How does a small protein grip a surface crowded with charge? The site here, on a HEPN domain-containing protein from candidate division MSBL1, is mostly helical and rich in arginine and lysine, with a methionine, a tyrosine and a proline among them. A binder must offer something to both the charged and the oily groups, and repay the cost of pulling water away from the site.

The target sequence is: MENSKKIQKYMNSAREWLRAAEKVVEAEPNPAAFNALHAIELAAKACLMDETGEEFTTHQIGGSFGKHFREEIGERKAKRLNRLMMEYSRLRYPNAKSINSEESKKILKFAKEFVKDTVPTLLQ

The starting binder, 86 residues long, is: MKEPKTIEEARELVKKEGAKKPLEVLEVLHDLIKEAVAQDDEDKENRIDGYIDVLLEFLEIVDEVEFSPEELDKIWDGMDKIMEYF

Co-folded model of the target and the binder:
Amino acid sequence: MENSKKIQKYMNSAREWLRAAEKVVEAEPNPAAFNALHAIELAAKACLMDETGEEFTTHQIGGSFGKHFREEIGERKAKRLNRLMMEYSRLRYPNAKSINSEESKKILKFAKEFVKDTVPTLLQ
Amino acid sequence: MKEPKTIEEARELVKKEGAKKPLEVLEVLHDLIKEAVAQDDEDKENRIDGYIDVLLEFLEIVDEVEFSPEELDKIWDGMDKIMEYF
């Protein structure tokens, strides 16, 4: 009930950040990657809240997500999520290496699948 | 396990022991990163970036080696705890 509303707010926010990433990926690969990674985090938190009843307030949710969902989404996708959450942590620091356009587009492609397909399937 | 004191030594530890003793490597990295983040000096951001590179190299090993499901759960728990410092 209350978590159901929060889950929807997380998903609505995730979709908003995903749209922002899509709009800028060609011109601004670093901001696009950050927006896509933030969308992934929010969608992952929605799943974790639905599964556990607990709202995750930290950025570090890759291991928790994998523990709960790796059998449903597969090891490859779970491992990639964990790697992406690590890149997300790096991008919060001003001295972070730039993400090139090719890498940013790969991150966005994963984020689109994750937010639009993977997570909605897990939430059903 | 010999405790590394530099990012380069940590990288070598991951390369040498990451596949054989992943949980011991994670424990060592946890202690190193906790100390590295606690030091508030002009090199802190570069140290953090360097340790994230070490963790990404460790994840390459996790991607390549076929660990048991139980071992993977523990590896991921350890990774999450380390990432809380960032």
């Amino acid at each position: 009930m209350e978590n159901s509303k929060k889950i929807q707010k997380y998903m609505n926010s995730a979709r908003e950040w995903l749209r922002a990433a899509e709009k800028v990926v060609e011109a601004e690969p670093n901001p696009a990657a950050f927006n896509a990674l933030h969308a992934i985090e929010l969608a992952a938190k929605a799943c974790l809240m639905d599964e556990t009843g607990e709202e995750f307030t930290t950025h570090q949710i890759g291991g928790s997500f994998g523990k709960h969902f790796r059998e449903e989404i597969g090891e490859r996708k779970a491992k990639r999520l964990n790697r992406l959450m690590m890149e997300y942590s790096r991008l919060r620091y001003p001295n972070a290496k730039s993400i090139n356009s090719e890498e940013s587009k790969k991150i966005l492609k994963f984020a689109k699948e994750f937010v639009k397909d993977t997570v909605p399937t897990l939430l059903q | 396990m010999k405790e590394p004191k530099t990012i380069e030594e940590a990288r070598e530890l991951v390369k040498k022991e990451g596949a054989k003793k992943p949980l011991e490597v994670l424990e060592v990295l946890h202690d190193l990163i906790k100390e590295a983040v606690a030091q508030d000096d002009e090199d802190k951001e570069n140290r953090i970036d360097g340790y994230i590179d070490v963790l990404l190299e460790f994840l390459e090993i996790v991607d390549e080696v076929e660990f048991s499901p139980e071992e993977l759960d523990k590896i991921w728990d350890g990774m999450d705890k380390i990432m809380e410092y960032f």

The binder meets the target mainly through its helices 3 and 4. Each trial makes one edit to the parent sequence, meaning the best design so far. All structures and binding effects here are computed, and only experiments could confirm them.

## Position 74: lysine to glutamate

What does reversing a charge with Lys74→Glu do in the binder's helix 4? Predicted binding is essentially unchanged. Neither side chain keeps a steady contact with the target, which probably explains the indifference. The parent sequence keeps lysine.

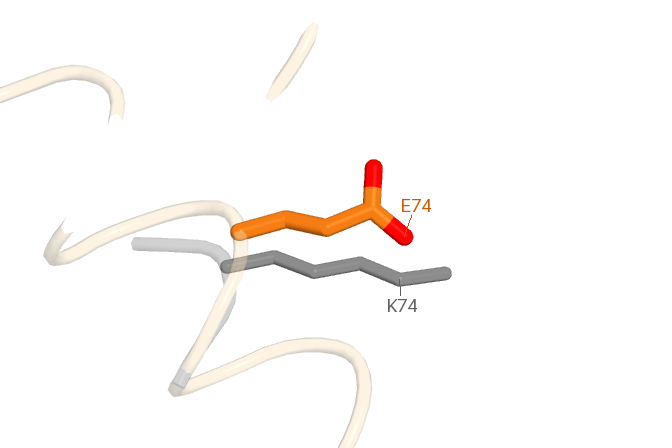
Lys74→Glu has no target residue near enough to draw; close-ups show the old side chain in gray, the new in orange and target residues in blue. These views use one predicted model apiece and draw its polar contacts as dashes; the discussion ignores those that don't recur across predictions.

## Position 63: aspartate to glutamate

Does the extra carbon of Asp63→Glu matter in helix 3? The two designs come out level in the prediction. Both acids form a salt bridge with the target's Arg83. Glutamate also rests against the target's Lys79 and makes a backbone hydrogen bond with it, to no evident benefit. Aspartate stays.

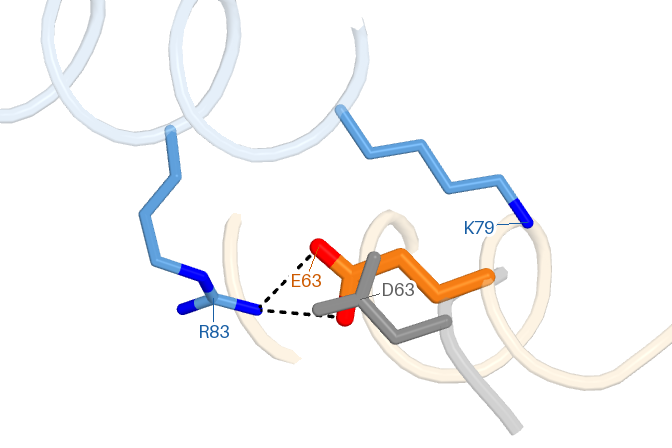
Asp63→Glu beside the target's Lys79 and Arg83.

## Position 59: leucine to alanine

What follows when Leu59→Ala trims a side chain in helix 3? The result is a large predicted gain. Leucine lies against the target's Arg83 and Met86, while alanine touches just Met86. In helix 4, the binder's Leu72 now meets the target's Glu75, and its Trp76 and Asp77 pack against the target's Lys67. Removing leucine's branched shape may let the helices settle more comfortably. Ala59 joins the parent sequence.

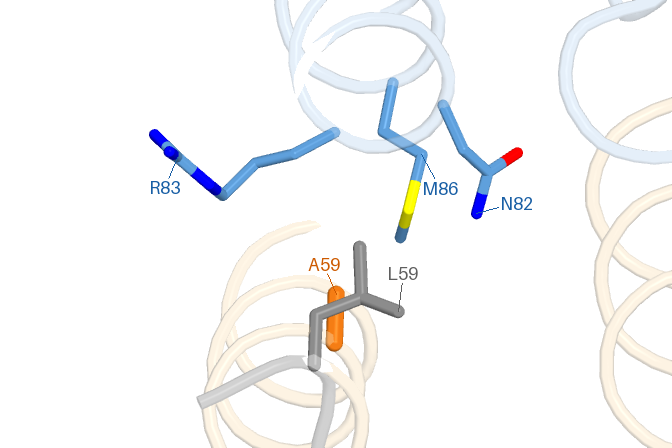
Leu59→Ala with the target's Asn82, Arg83 and Met86.

## Position 56: leucine to histidine

How does a polar ring fare in helix 3, with Leu56→His? It comes out far behind in the prediction. Leucine packs against the target's Met86 and Glu87, but histidine keeps only Met86, which the binder's neighboring Leu55 stops touching. A flat, polar ring is probably a poor substitute for leucine beside an oily methionine. The edit is dropped.

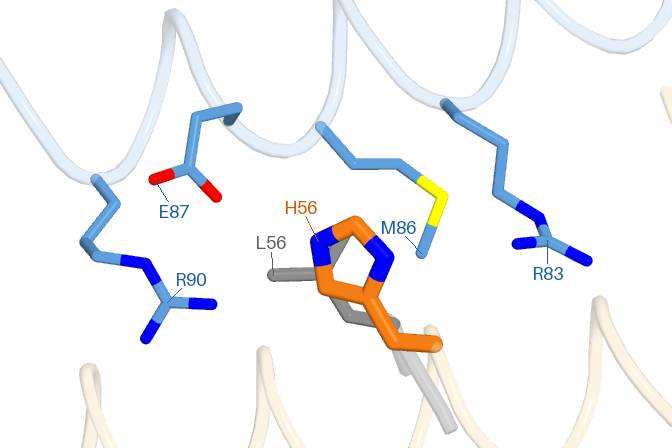
Leu56→His among the target's Arg83, Met86, Glu87 and Arg90.

## Position 56: leucine to phenylalanine

And a nonpolar ring, with Leu56→Phe? This edit is predicted to impair binding. Phenylalanine keeps the target's Met86 and Glu87 and reaches Arg90 too, but the binder's Glu45 and Asn46 lose their hold on the target loop at Pro94 and Asn95. The bulkier ring may shift helix 3, adding local contact at a distant cost. Leucine remains.

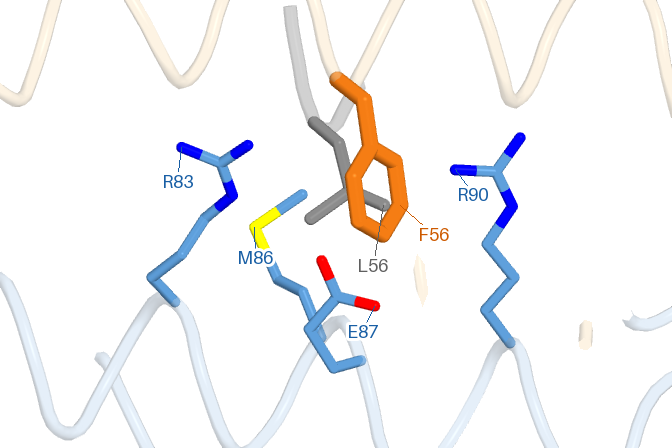
Leu56→Phe among the target's Arg83, Met86, Glu87 and Arg90.

## Position 49: aspartate to alanine

What happens when Asp49→Ala removes an acid from helix 3? Predicted binding is stronger. The salt bridge to the target's Arg90 disappears, and alanine only grazes that residue, Tyr93 and Pro94. However, the binder's Ile52 and Phe86 now pack against Tyr93, and its Leu56 against Arg90. An exposed salt bridge can be worth little once the cost of shedding water is paid, so closer packing may be the better trade. Ala49 is carried forward.

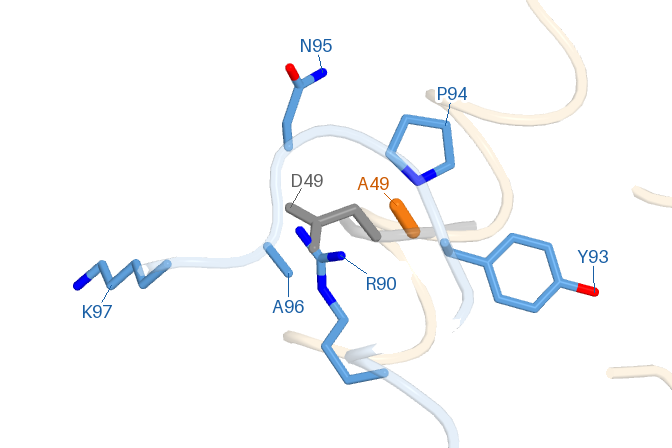
Asp49→Ala near the target's Arg90 and the stretch from Tyr93 to Lys97.

## Position 60: glutamate to serine

Does Glu60→Ser, further along helix 3, make a difference? The prediction hardly moves. Glutamate lies along the target's Arg83 and forms a salt bridge with it, whereas serine makes no lasting contact. That pairing seems dispensable, perhaps because the binder's Asp63 can serve the same arginine. The parent sequence stays as it is.

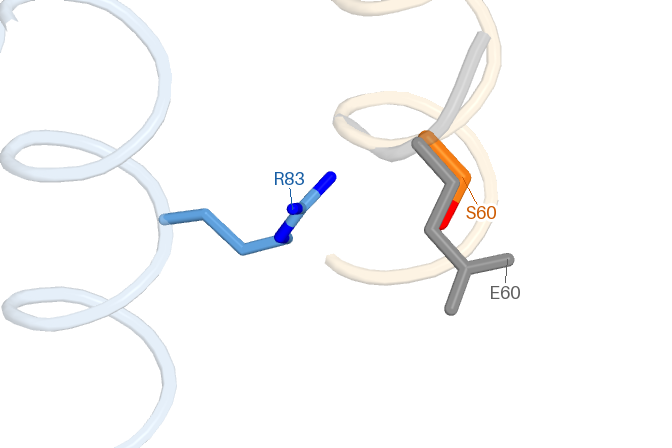
Glu60→Ser beside the target's Arg83.

## Position 83: methionine to threonine

What about Met83→Thr, near the end of the binder's helix 4? It scores about the same as the parent sequence. Threonine touches the target's Gln60 and Met86, just as methionine does, so the longer side chain appears unnecessary for these contacts. The edit is not adopted.

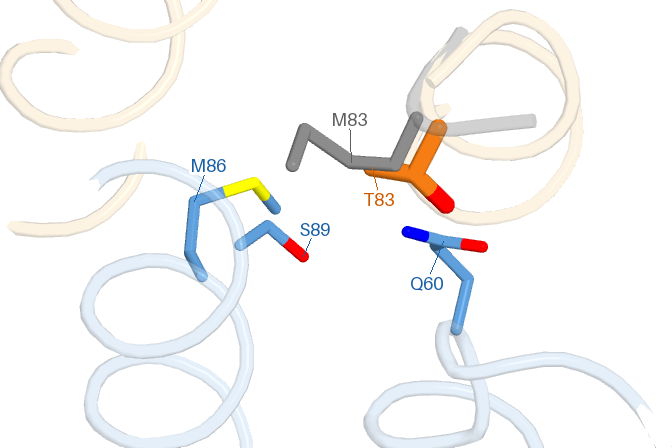
Met83→Thr with the target's Gln60, Met86 and Ser89.

## Position 56: leucine to tyrosine

How does Leu56→Tyr, a ring tipped with a hydroxyl, sit in helix 3? It brings a large predicted loss. Leucine here contacts the target's Met86, Glu87 and Arg90. Tyrosine swaps Met86 for Arg83 and hydrogen-bonds to Glu87, while the binder's Asp53 stops packing against Arg90. The new bond apparently cannot compensate for a poorly fitting ring, and leucine is kept.

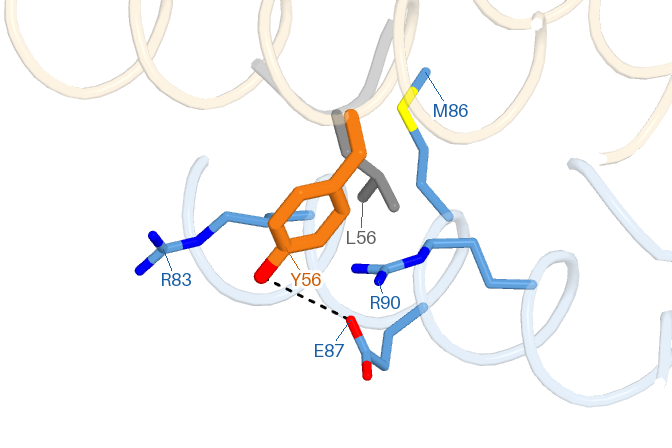
Leu56→Tyr among the target's Arg83, Met86, Glu87 and Arg90.

## Position 52: isoleucine to asparagine

What does Ile52→Asn, a polar swap of similar size, do in helix 3? The design scores below the parent sequence. Isoleucine spans the target's Arg90 and Tyr93, while asparagine touches only Arg90, and the binder's Phe86 also stops packing against Tyr93. An amide probably suits that aromatic surface less well than a branched hydrocarbon does. Isoleucine stays.

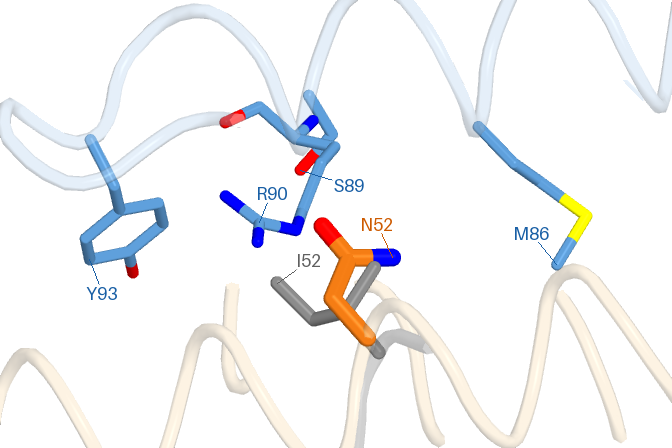
Ile52→Asn with the target's Met86, Ser89, Arg90 and Tyr93.

## Position 56: leucine to glycine

What if Leu56→Gly removes this helix 3 side chain altogether? Predicted binding is weaker. Leucine's packing against the target's Met86, Glu87 and Arg90 dwindles to a faint touch on Met86. This likely leaves a gap, and glycine also tends to destabilize helices. The edit is discarded.

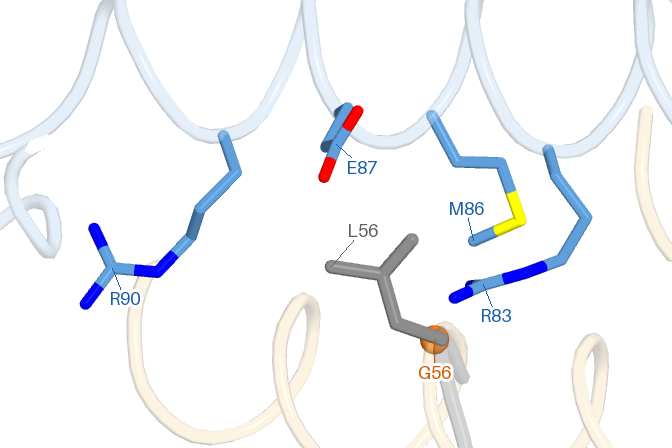
Leu56→Gly among the target's Arg83, Met86, Glu87 and Arg90.

## Position 80: aspartate to serine

Can serine stand in for an acid in helix 4, with Asp80→Ser? The edit comes out behind in the prediction. Aspartate hydrogen-bonds to the backbone of the target's Gly63 and Ser64; serine still touches Gly63 but loses those bonds. These residues sit near the start of a target helix, where free backbone NH groups typically welcome a carboxylate, a plausible reason for the preference. Asp80 is retained.

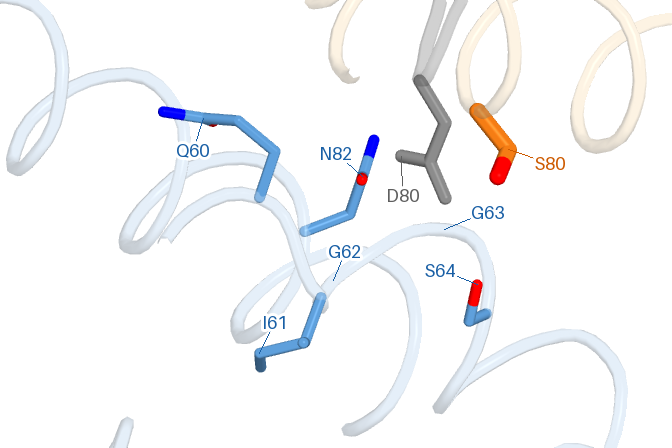
Asp80→Ser with the target's Gln60 through Ser64, and Asn82.

## Position 52: isoleucine to tyrosine

How does the larger side chain of Ile52→Tyr fare in helix 3? It is a predicted loss. Tyrosine keeps the target's Arg90, adds Met86 and Ser89, and hydrogen-bonds to the Met86 backbone. Yet, like asparagine, it gives up the target's Tyr93, and the binder's Phe86 loses its backbone hydrogen bond there. Which residues this position touches seems to matter more than how many. The parent sequence is unchanged.

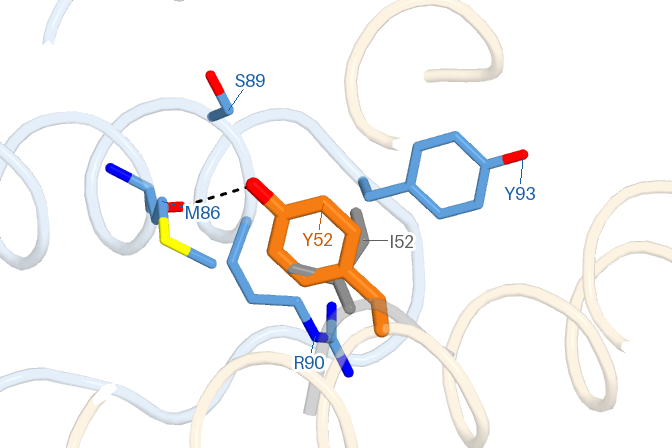
Ile52→Tyr with the target's Met86, Ser89, Arg90 and Tyr93.

## Position 59: alanine to arginine

What does a long, charged side chain do in helix 3, with Ala59→Arg? The prediction is about even. Arginine keeps alanine's contact with the target's Met86 and adds Asn82 and Arg83. Small size alone therefore cannot explain alanine's advantage over leucine; perhaps flexible arginine bends around an obstacle that branched leucine cannot avoid. Alanine stays.

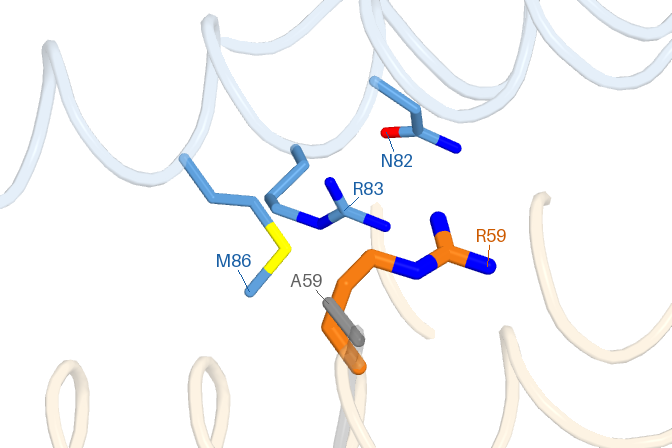
Ala59→Arg with the target's Asn82, Arg83 and Met86.

## Position 79: methionine to tyrosine

What comes of placing a ring in the binder's helix 4 with Met79→Tyr? It is predicted to improve binding. Methionine touches the target's Met86, and tyrosine covers both that residue and Asn82. Other contacts shift, with the binder's Leu55 regaining Met86 and its Asp80 adding a hydrogen bond to the target's Ser64. The broad ring may fill this space better, and aromatic rings often pair well with methionine sulfur. Tyr79 enters the parent sequence.

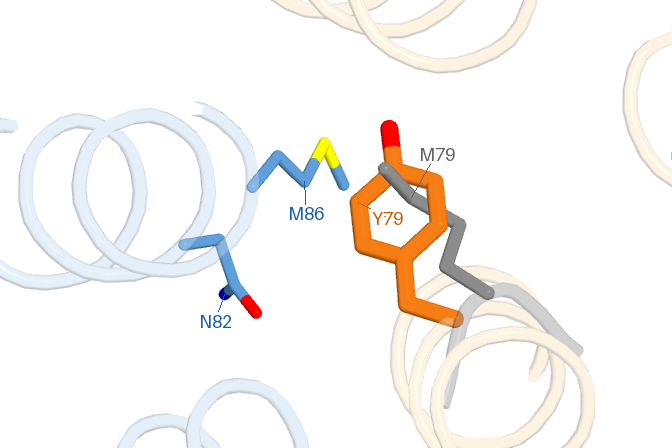
Met79→Tyr beside the target's Asn82 and Met86.

## Position 56: tyrosine alongside Tyr79

Does Leu56→Tyr behave differently now that the binder carries Tyr79? It again scores far below the parent sequence. Tyrosine keeps leucine's contacts with the target's Met86 and Glu87, adds Arg83 and Arg90, and hydrogen-bonds to Glu87. Losing Met86 therefore cannot be the whole story of the earlier trial. The ring may crowd its neighbors, since the binder's Ile52, Ala59 and Tyr79 lose the target's Ser89, Arg83 and Asn82, respectively. Leu56 remains.

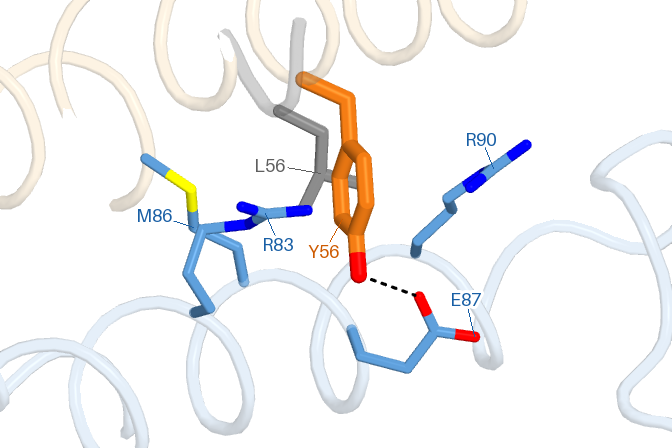
Leu56→Tyr with the target's Arg83, Met86, Glu87 and Arg90.

## Position 52: isoleucine to serine

What about a small polar residue in helix 3, with Ile52→Ser? Predicted binding is much weaker. Isoleucine now packs against the target's Ser89, Arg90 and Tyr93, and serine reaches only Arg90. As with the other replacements here, the Tyr93 contact goes, supporting the idea that isoleucine's oily bridge to that ring matters. The edit is set aside.

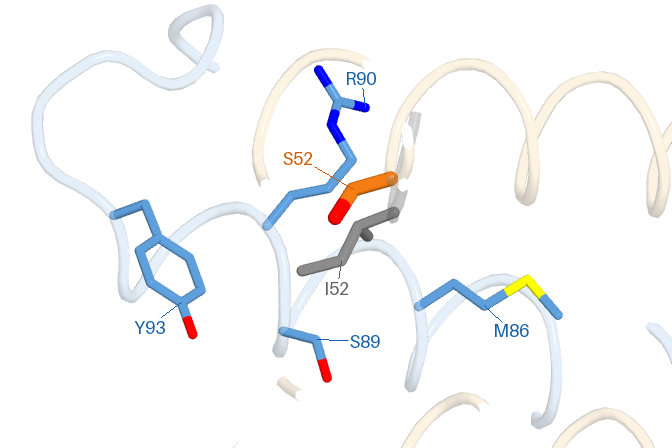
Ile52→Ser with the target's Met86, Ser89, Arg90 and Tyr93.

## Position 77: aspartate to lysine

How does the charge reversal Asp77→Lys play out in helix 4? It is predicted to impair binding. Aspartate packs against the target's Lys67 and forms a salt bridge with it. Lysine finds no stable partner, and the binder's Asp73 loses Lys67 too. Repulsion between like charges is a likely contributor, so aspartate is kept.

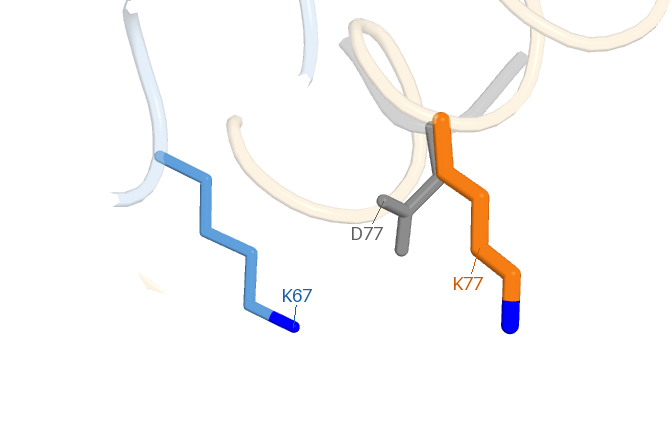
Asp77→Lys beside the target's Lys67.

## What this target asks of a binder

The best design combines Leu59→Ala, Asp49→Ala and Met79→Tyr. It comes out far ahead of the starting binder in the prediction, with a confidently modelled interface.

Its sequence is: MKEPKTIEEARELVKKEGAKKPLEVLEVLHDLIKEAVAQDDEDKENRIAGYIDVLLEFAEIVDEVEFSPEELDKIWDGYDKIMEYF

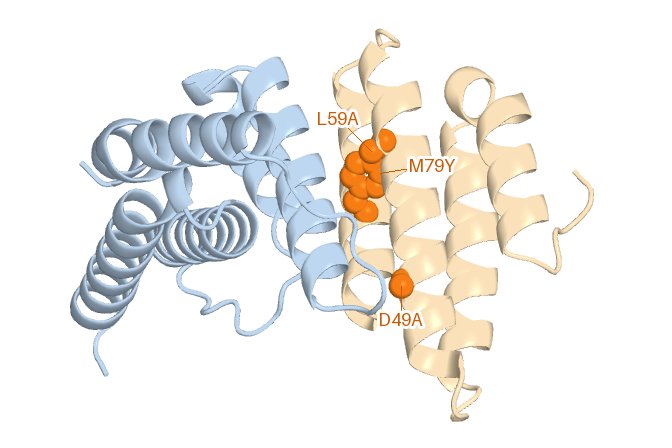
The final complex, with the target pale blue, the binder pale orange and side chains that differ from the start as orange spheres.

The predictions favor a well-fitted, largely nonpolar center. On the binder, that means branched aliphatic side chains at Ile52, against the target's Arg90 and Tyr93, and at Leu56, against its Met86 and Glu87. They disfavor polar, aromatic or very small replacements at both positions, even those that add hydrogen bonds. The target's Met86 also favors an aromatic tyrosine at binder position 79, and alanine or arginine over leucine at 59.

Around this center, the predictions favor acids in particular places: the binder's Asp80 at the backbone of the target's Gly63 and Ser64, and its Asp77 opposite the target's Lys67, where a positive charge is best avoided. The binder's Trp76, Asp53 and Asp73 also engage the target, though no trial tests them. Binder positions 60, 63, 74 and 83 tolerate the edits tried, and 49 does better as alanine than aspartate, so the predictions give no reason to pursue every available salt bridge.